Side-chain changes in a nanobody directed at a PELOTA RNA-binding domain

The site on this bacterial PELOTA RNA-binding domain-containing protein poses a problem of mixed chemistry. Its helices and loops place leucine, isoleucine and alanine close to several arginines, a histidine and a glutamate, so a binder must cover nonpolar surface while accommodating nearby charges. All structures and binding effects described here are model predictions, and none is an experimental finding.

Target sequence: MDEHGVTDVNLIKPGIGEATRVLLRRKPELLILRDASEARVAHLVALAREKGVSVEIDVSLPYYATALIRSVRNA

Starting nanobody sequence: QVQLVESGGGLVQAGGSLRLSCAASGSIFSILIMGWYRQAPGKERELVAAILTEDGPTYYADSVKGRFTISRDNAKNTVYLQMNSLKPEDTAVYYCAALDDDDEHLYWGQGTQVTVSS

Predicted structure:
């Protein structure tokens, strides 16, 4: 798998479990949460704050959380 | 479905040490991460330390690095927080927390008080 394919495949880590693994093993560029006030994501909010990871809220997210290892830039 | 029982809190003089324990029981086979939070009066709850149960990567808040150590007994779903060189600023209620990956639920203990006197 070339760097573009591996990078693209690994950019998005959906789900609380995958976001937790990413936040503990490395530093993602962005954490997206459906609702930051939910108890089930409290550890993600805390980890992101401590590690300086940006947090965005997207109420339409199909997962409770998603981590982006590398942000996708507009065009 | 996960119960967390904390122990080891108490009163200690600055420079002293305490060891907190948190035993998990119930439906424990899908616990992904365990950790410790603390909350001092008038402050937000903050993550202090965490450990990934799969392969053991750890996290420490900057305020406790080099002084606190989280560890896990693999034969028991028990985590420990060894707290050394304690400061009055470490005074807080310490909460154990565990994330169950199957139901995506974060479980909490009832908390244990740590008081560090000067």
């Amino acid at each position: 798998m070339d760097e573009h394919g591996v990078t693209d495949v690994n950019l998005i880590k959906p789900g609380i479990g995958e976001a937790t693994r990413v936040l503990l093993r490395r530093k993602p560029e962005l954490l997206i949460l459906r609702d930051a006030s939910e108890a089930r994501v409290a550890h993600l909010v805390a980890l992101a704050r401590e590690k300086g990871v940006s947090v965005e809220i997207d109420v339409s997210l199909p997962y409770y959380a998603t981590a982006l290892i590398r942000s996708v830039r507009n065009a | 479905q996960v119960q967390l029982v904390e122990s080891g809190g108490g009163l200690v003089q600055a420079g002293g040490s305490l060891r907190l324990s948190c035993a998990a029981s119930g439906s424990i086979f899908s616990i992904l991460i365990m950790g410790w939070y603390r909350q001092a009066p008038g402050k937000e709850r903050e993550l202090v330390a965490a450990i990934l149960t799969e392969d053991g990567p750890t996290y420490y808040a900057d305020s406790v690095k080099g002084r606190f150590t989280i560890s896990r007994d693999n034969a028991k779903n028990t985590v420990y927080l060894q707290m050394n060189s304690l400061k009055p600023e470490d005074t807080a209620v310490y909460y154990c927390a565990a994330l169950d990956d199957d139901d995506e639920h974060l479980y909490w203990g009832q908390g244990t008080q740590v008081t560090v006197s000067s």

Residues are numbered sequentially along each chain, without an antibody numbering scheme. Every change is made in the binder and compared with the baseline, the best design up to that round.

Round 1. In our computational screen, L106S is predicted to leave binding about unchanged. In CDR3, L106 rests against target R40 and A42, whereas serine hydrogen-bonds to the backbone of target A39. The new polar contact may offset the lost packing. The starting design remains the baseline.

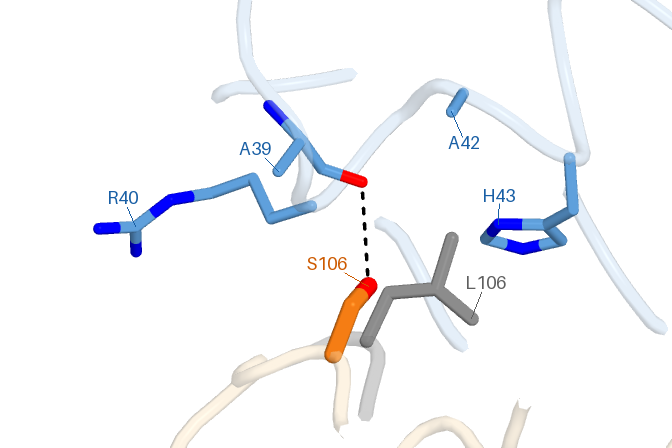
L106S beside target A39, R40, A42 and H43, with the old side chain gray, the new one orange and target residues blue. The close-ups each come from a single predicted structure, whose polar contacts are dashed; a bond that most other predictions lack is treated as absent in the text.

Round 2. L52D, applied to this binder, yields a predicted looser complex. The CDR2 leucine lies against target R21, L24 and R25. Aspartate forms salt bridges with both arginines but leaves L24, and binder E54 loses its own bridge to R21. Another acid in this already acidic loop apparently cannot repay the loss of nonpolar contact, and the change is dropped.

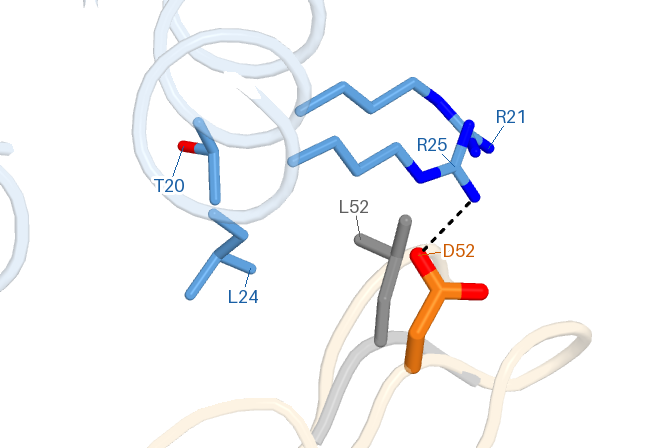
L52D with target T20, R21, L24 and R25.

Round 3. For the variant carrying L32R, P57L, Y59R and H105R, binding probably deteriorates. In CDR1, R32 gives up the leucine's packing on target G17, T20 and R21, while L57 in CDR2 gains contact with target R25. R59 hydrogen-bonds to the backbone of target L24 but loses the tyrosine's bond to target E50 and approaches target K51. R105 in CDR3 sits near target R40. Repulsion between like charges is plausible, though no single change can be blamed. None is kept.

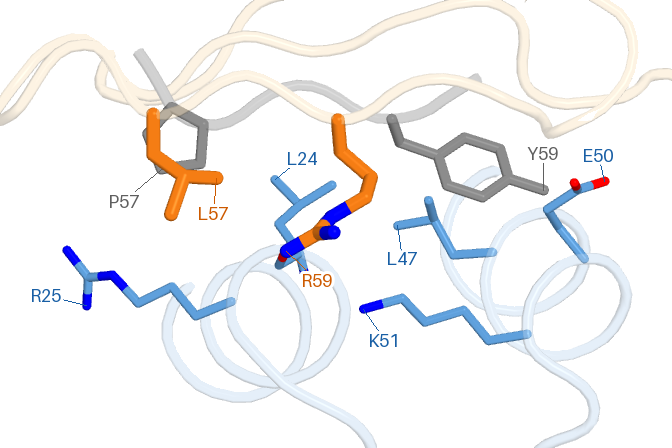
Y59R and P57L with target L24, R25, L47, E50 and K51.

Round 4. The predicted outcome for L99E, relative to the baseline, is a large loss. L99 in CDR3 contacts target I16 and H43, and with glutamate the model finds no reliable binding pose. The likely cost is placing a carboxylate in a partly nonpolar spot where it has to shed water. Leucine stays.

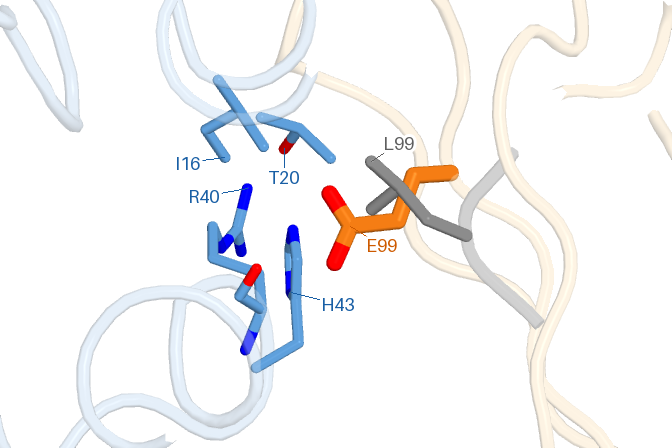
L99E with target I16, T20, R40 and H43.

Round 5. Together, L32V, I33L, L52M and L99S are predicted to weaken binding greatly. The original residues form a nonpolar layer over the target helix running from I16 to R25, with L99 also reaching target H43. The variant cannot be placed with confidence, so the individual effects are unknown and the set is discarded.

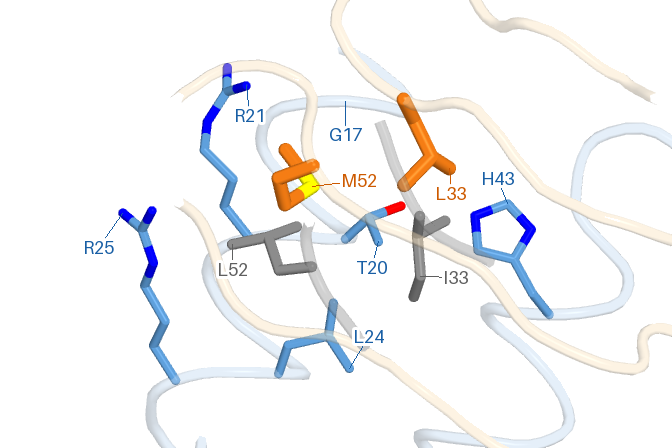
L52M and I33L with target G17, T20, R21, L24, R25 and H43.

Round 6. L52V with L99R yields a far looser binder in the model, again without a dependable pose. Valine shortens the side chain facing target L24, and arginine brings bulk and charge toward target I16 and H43. Round 4 makes the charge at position 99 a suspect, but the effects are not separated. The baseline stands.

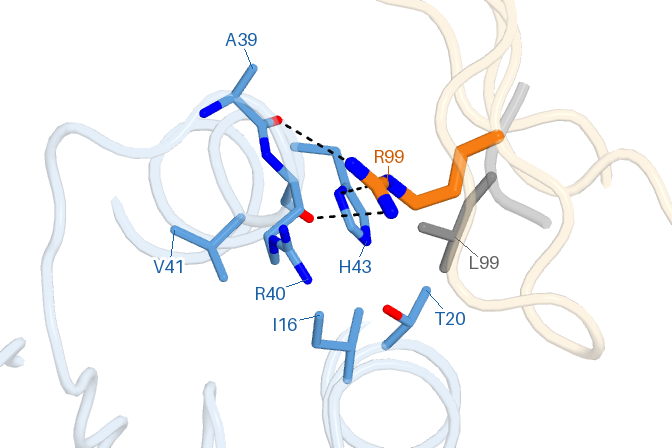
L99R with target I16, T20, A39, R40, V41 and H43.

Round 7. For the L52I and Y59M variant, binding probably improves. I52 keeps only target L24 among the leucine's partners. M59 relinquishes the tyrosine's contacts with target L24, E50 and K51 and lies on target H43 and L47. Binder I33 moves from target T20 and L24 to H43, while in the framework, binder Y37 hydrogen-bonds to the backbone of target A39 and binder L47 meets target A42. The flexible methionine may allow a better fit around H43, although neither change is tested alone. The pair enters the baseline.

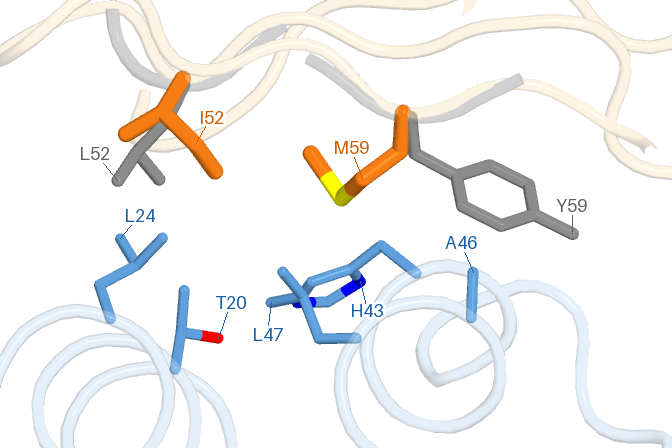
Y59M and L52I with target T20, L24, H43, A46 and L47, the old binder laid onto the new pose.

Round 8. The computed outcome for I33W, D101S, E104D and H105F is a large loss. W33 still contacts target H43 and adds a hydrogen bond to it. In CDR3, however, S101 loses the salt bridge to target R21, D104 no longer packs against target Y64, and F105 finds no lasting partner. The weakened CDR3 contacts may outweigh the new bond, and the set is rejected.

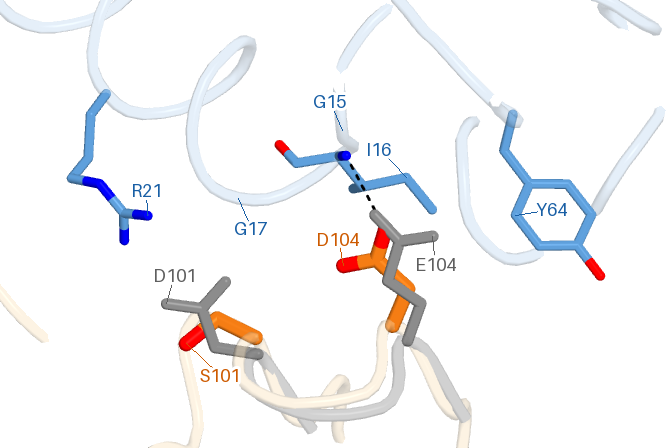
E104D and D101S with target G15, I16, G17, R21 and Y64.

Round 9. In our screen, E104D alone is predicted to weaken binding. E104 hydrogen-bonds to the backbone of target I16, packs against target I16 and Y64, and bonds through its own backbone to target R40. Aspartate retains all but the hydrogen bond to I16. Since it keeps that bond but loses Y64 in round 8, it seems too short to satisfy both at once. Glutamate is retained.

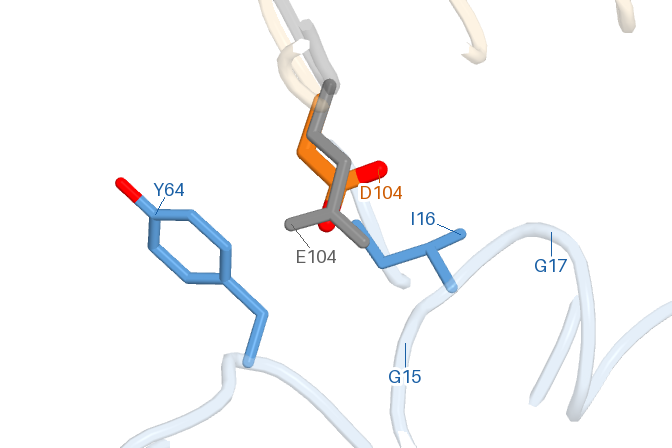
E104D with target G15, I16, G17 and Y64.

Round 10. M59Y with D102I yields a much looser predicted complex. The restored tyrosine leaves target H43 and L47 to pack against target L24 and R25 and hydrogen-bond to their backbone. Position 102 in CDR3 has no stable contact in either form. Leaving the H43 patch may be costly, but an indirect effect of D102I cannot be excluded. Neither change is kept.

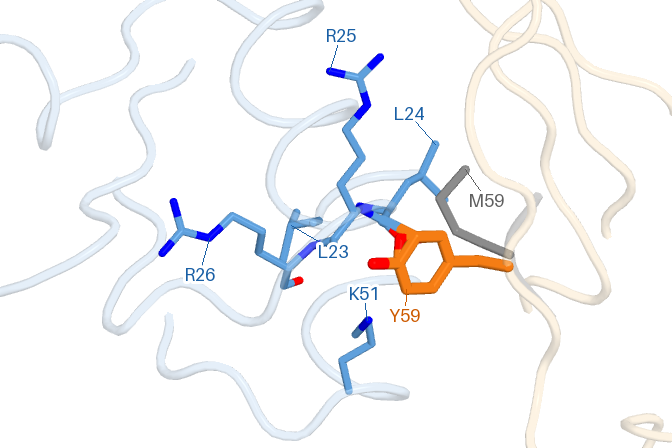
M59Y with target L23, L24, R25, R26 and K51, the old binder laid onto the new pose.

Round 11. For the I52V and D101G variant, binding probably deteriorates. Valine still contacts target L24, but glycine removes the salt bridge to target R21 and may make CDR3 more flexible. A new bridge from binder K65 to target E50 evidently does not compensate. The missing acid is a reasonable, though unisolated, explanation, and the baseline is unchanged.

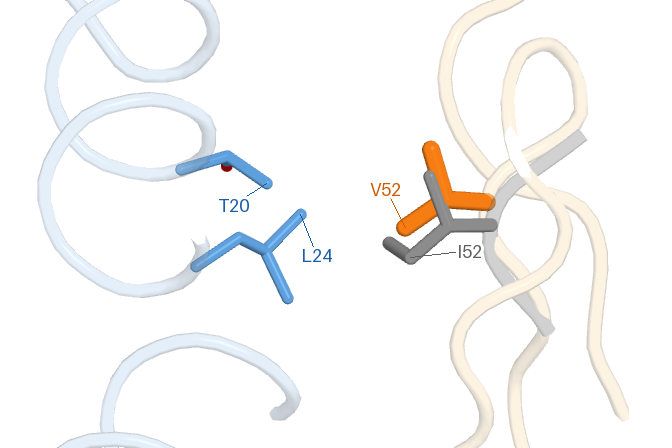
I52V with target T20 and L24.

Round 12. The predicted outcome for E54S with L106G is a large loss, with no trustworthy pose. In the baseline, E54 pairs with target R25 and L106 covers target A39 and R40. Serine at 106 is tolerated in the starting design, so losing the leucine may not be the whole explanation; the missing charge or glycine's flexibility could contribute. Both changes are dropped.

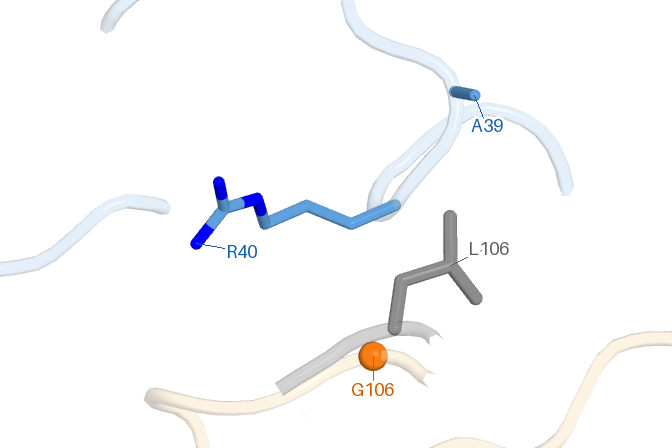
L106G with target A39 and R40.

Round 13. In combination, E54K, L99N, D101T and L106F are predicted to weaken binding severely, and no convincing complex forms. They reverse the charge facing target R25, remove the acid facing target R21, put an amide beside target I16 and add a ring at target A39 and R40. Any of these could matter, and none is carried forward.

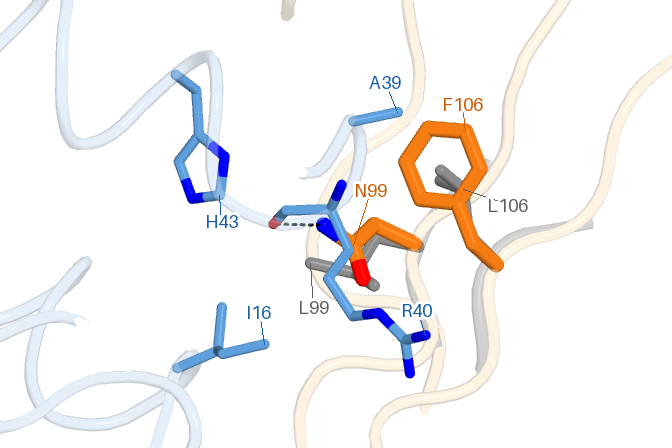
L99N and L106F with target I16, A39, R40 and H43.

Round 14. L99V with E104R yields a far looser binder in the model, and the pose shifts. V99 contacts target R40 in place of I16. R104 only grazes R40 and loses the glutamate's hydrogen bonds and its packing on target I16 and Y64. Read alongside round 9, this suggests that position 104 anchors the loop, although valine may share responsibility. The baseline holds.

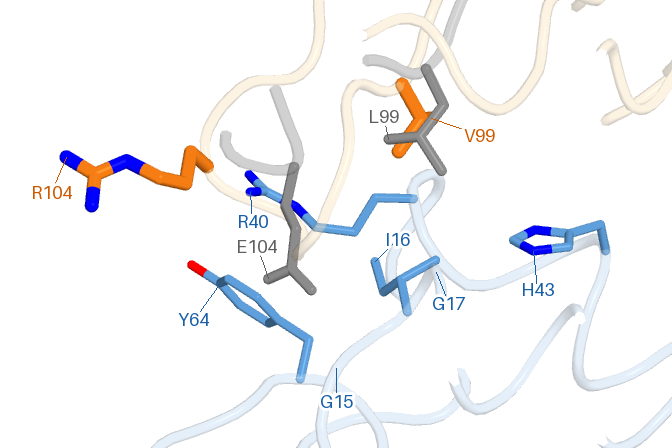
E104R and L99V with target G15, I16, G17, R40, H43 and Y64.

Round 15. For the M59Y and E104I variant, binding probably deteriorates sharply, and the pose is unresolved. Isoleucine has no side-chain group to accept a hydrogen bond from the backbone of target I16, and tyrosine displaces the methionine on target H43 and L47. Both positions feature in earlier losses, so the cause cannot be assigned. The pair is discarded.

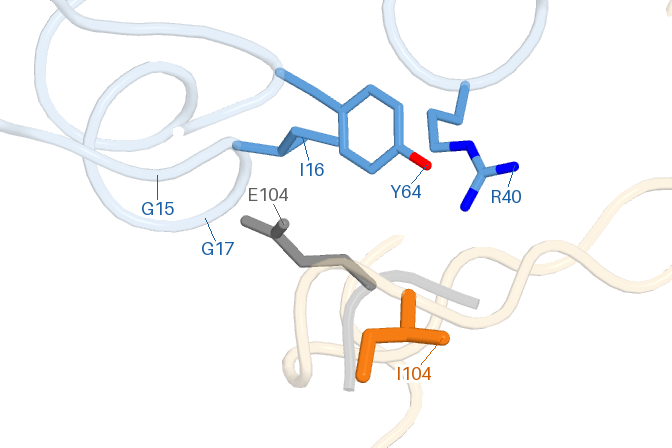
E104I with target G15, I16, G17, R40 and Y64.

Round 16. The computed outcome for I33L is a gain. Both isomers pack against target H43, and binder L99 loses its packing on target I16, so the contacts do not explain the result. Leucine's branching may simply fit the histidine better. This also shows why the failure in round 5 cannot be applied to each of its changes. I33L joins the baseline.

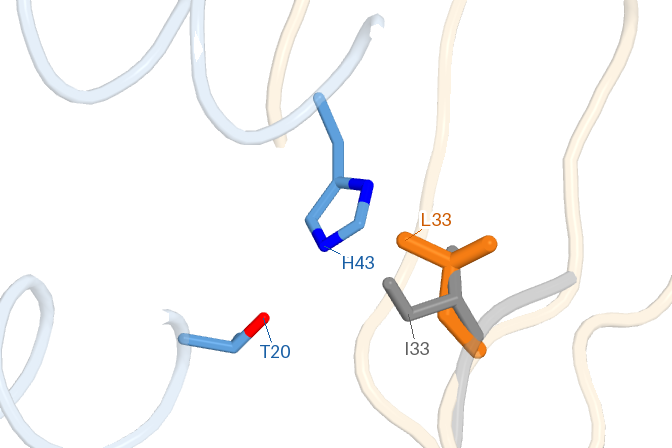
I33L with target T20 and H43.

Round 17. D55P with L99I is predicted to leave binding essentially unchanged. In CDR2, D55 has no persistent contact in this baseline, and proline merely brushes target L24. I99 settles against target R40, which the leucine only skims, while binder L32 gains contact with target I16 and G17. The added packing brings no evident net benefit, and the pair is not adopted.

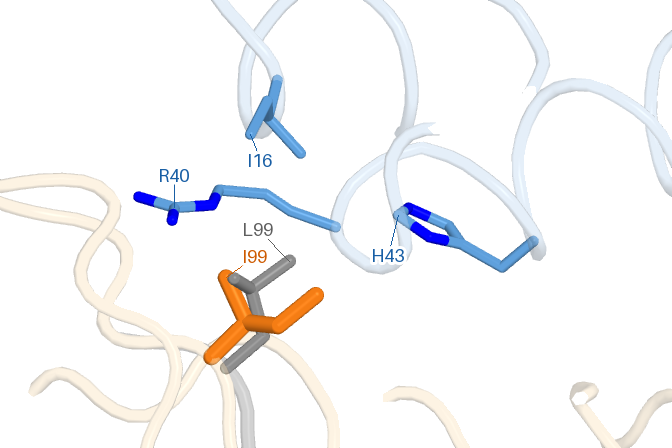
L99I with target I16, R40 and H43.

Round 18. The set I28V, L99I, D103T and L106I yields a predicted tighter binder. I99 again rests on target R40, and binder L32 again reaches target I16 and G17. I106 preserves the leucine's contacts with target A39 and R40. Positions 28 in CDR1 and 103 in CDR3 make no steady contact before or after. Similar packing gives no gain in round 17, so the contacts do not identify the cause. All four changes are kept.

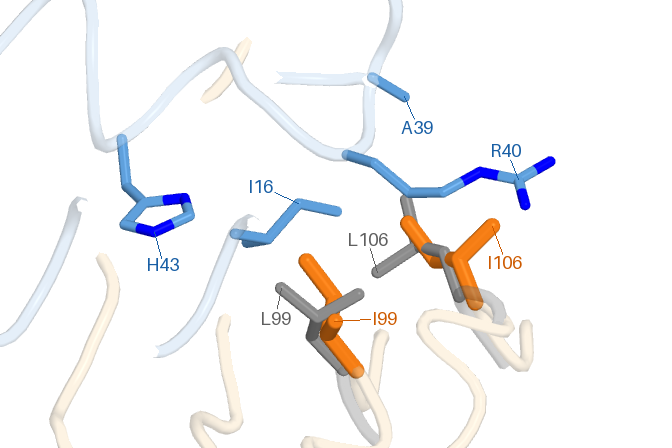
L106I and L99I with target I16, A39, R40 and H43.

The best design overall is that of round 18, which carries I28V, I33L, L52I, Y59M, L99I, D103T and L106I. Its interface is modelled with confidence, and it is predicted to bind far better than the starting nanobody.

Final nanobody sequence: QVQLVESGGGLVQAGGSLRLSCAASGSVFSILLMGWYRQAPGKERELVAAIITEDGPTMYADSVKGRFTISRDNAKNTVYLQMNSLKPEDTAVYYCAAIDDDTEHIYWGQGTQVTVSS

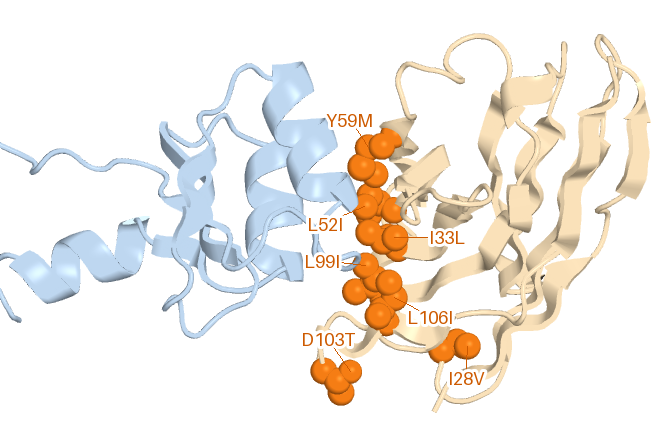
The whole final complex, with the target pale blue, the binder pale orange and side chains that differ from the start as orange spheres.

The predictions favor a binder that covers this target with medium-sized nonpolar side chains. Binder L33, M59 and L47 surround target H43, I52 lies on target L24, and L32 covers target I16, G17 and T20. Binder I99 and I106 rest against target R40, although position 106 also tolerates serine in the starting design, and binder Y37 and W108 meet target A39.

Around this layer, the predictions favor glutamate at binder position 104, long enough to reach both the backbone of target I16 and the ring of target Y64. The best design also pairs binder D101 with target R21, binder E54 and D55 with target R25, and binder K65 with target E50. Single changes argue against an acid at position 52 or 99, even with arginines nearby, and against shortening E104. Combined changes argue less directly against adding positive charge near the target's basic residues, removing the acids at 54 and 101, or returning tyrosine to 59. The predicted gains all come from designs that keep the nonpolar layer nonpolar while adjusting its shape.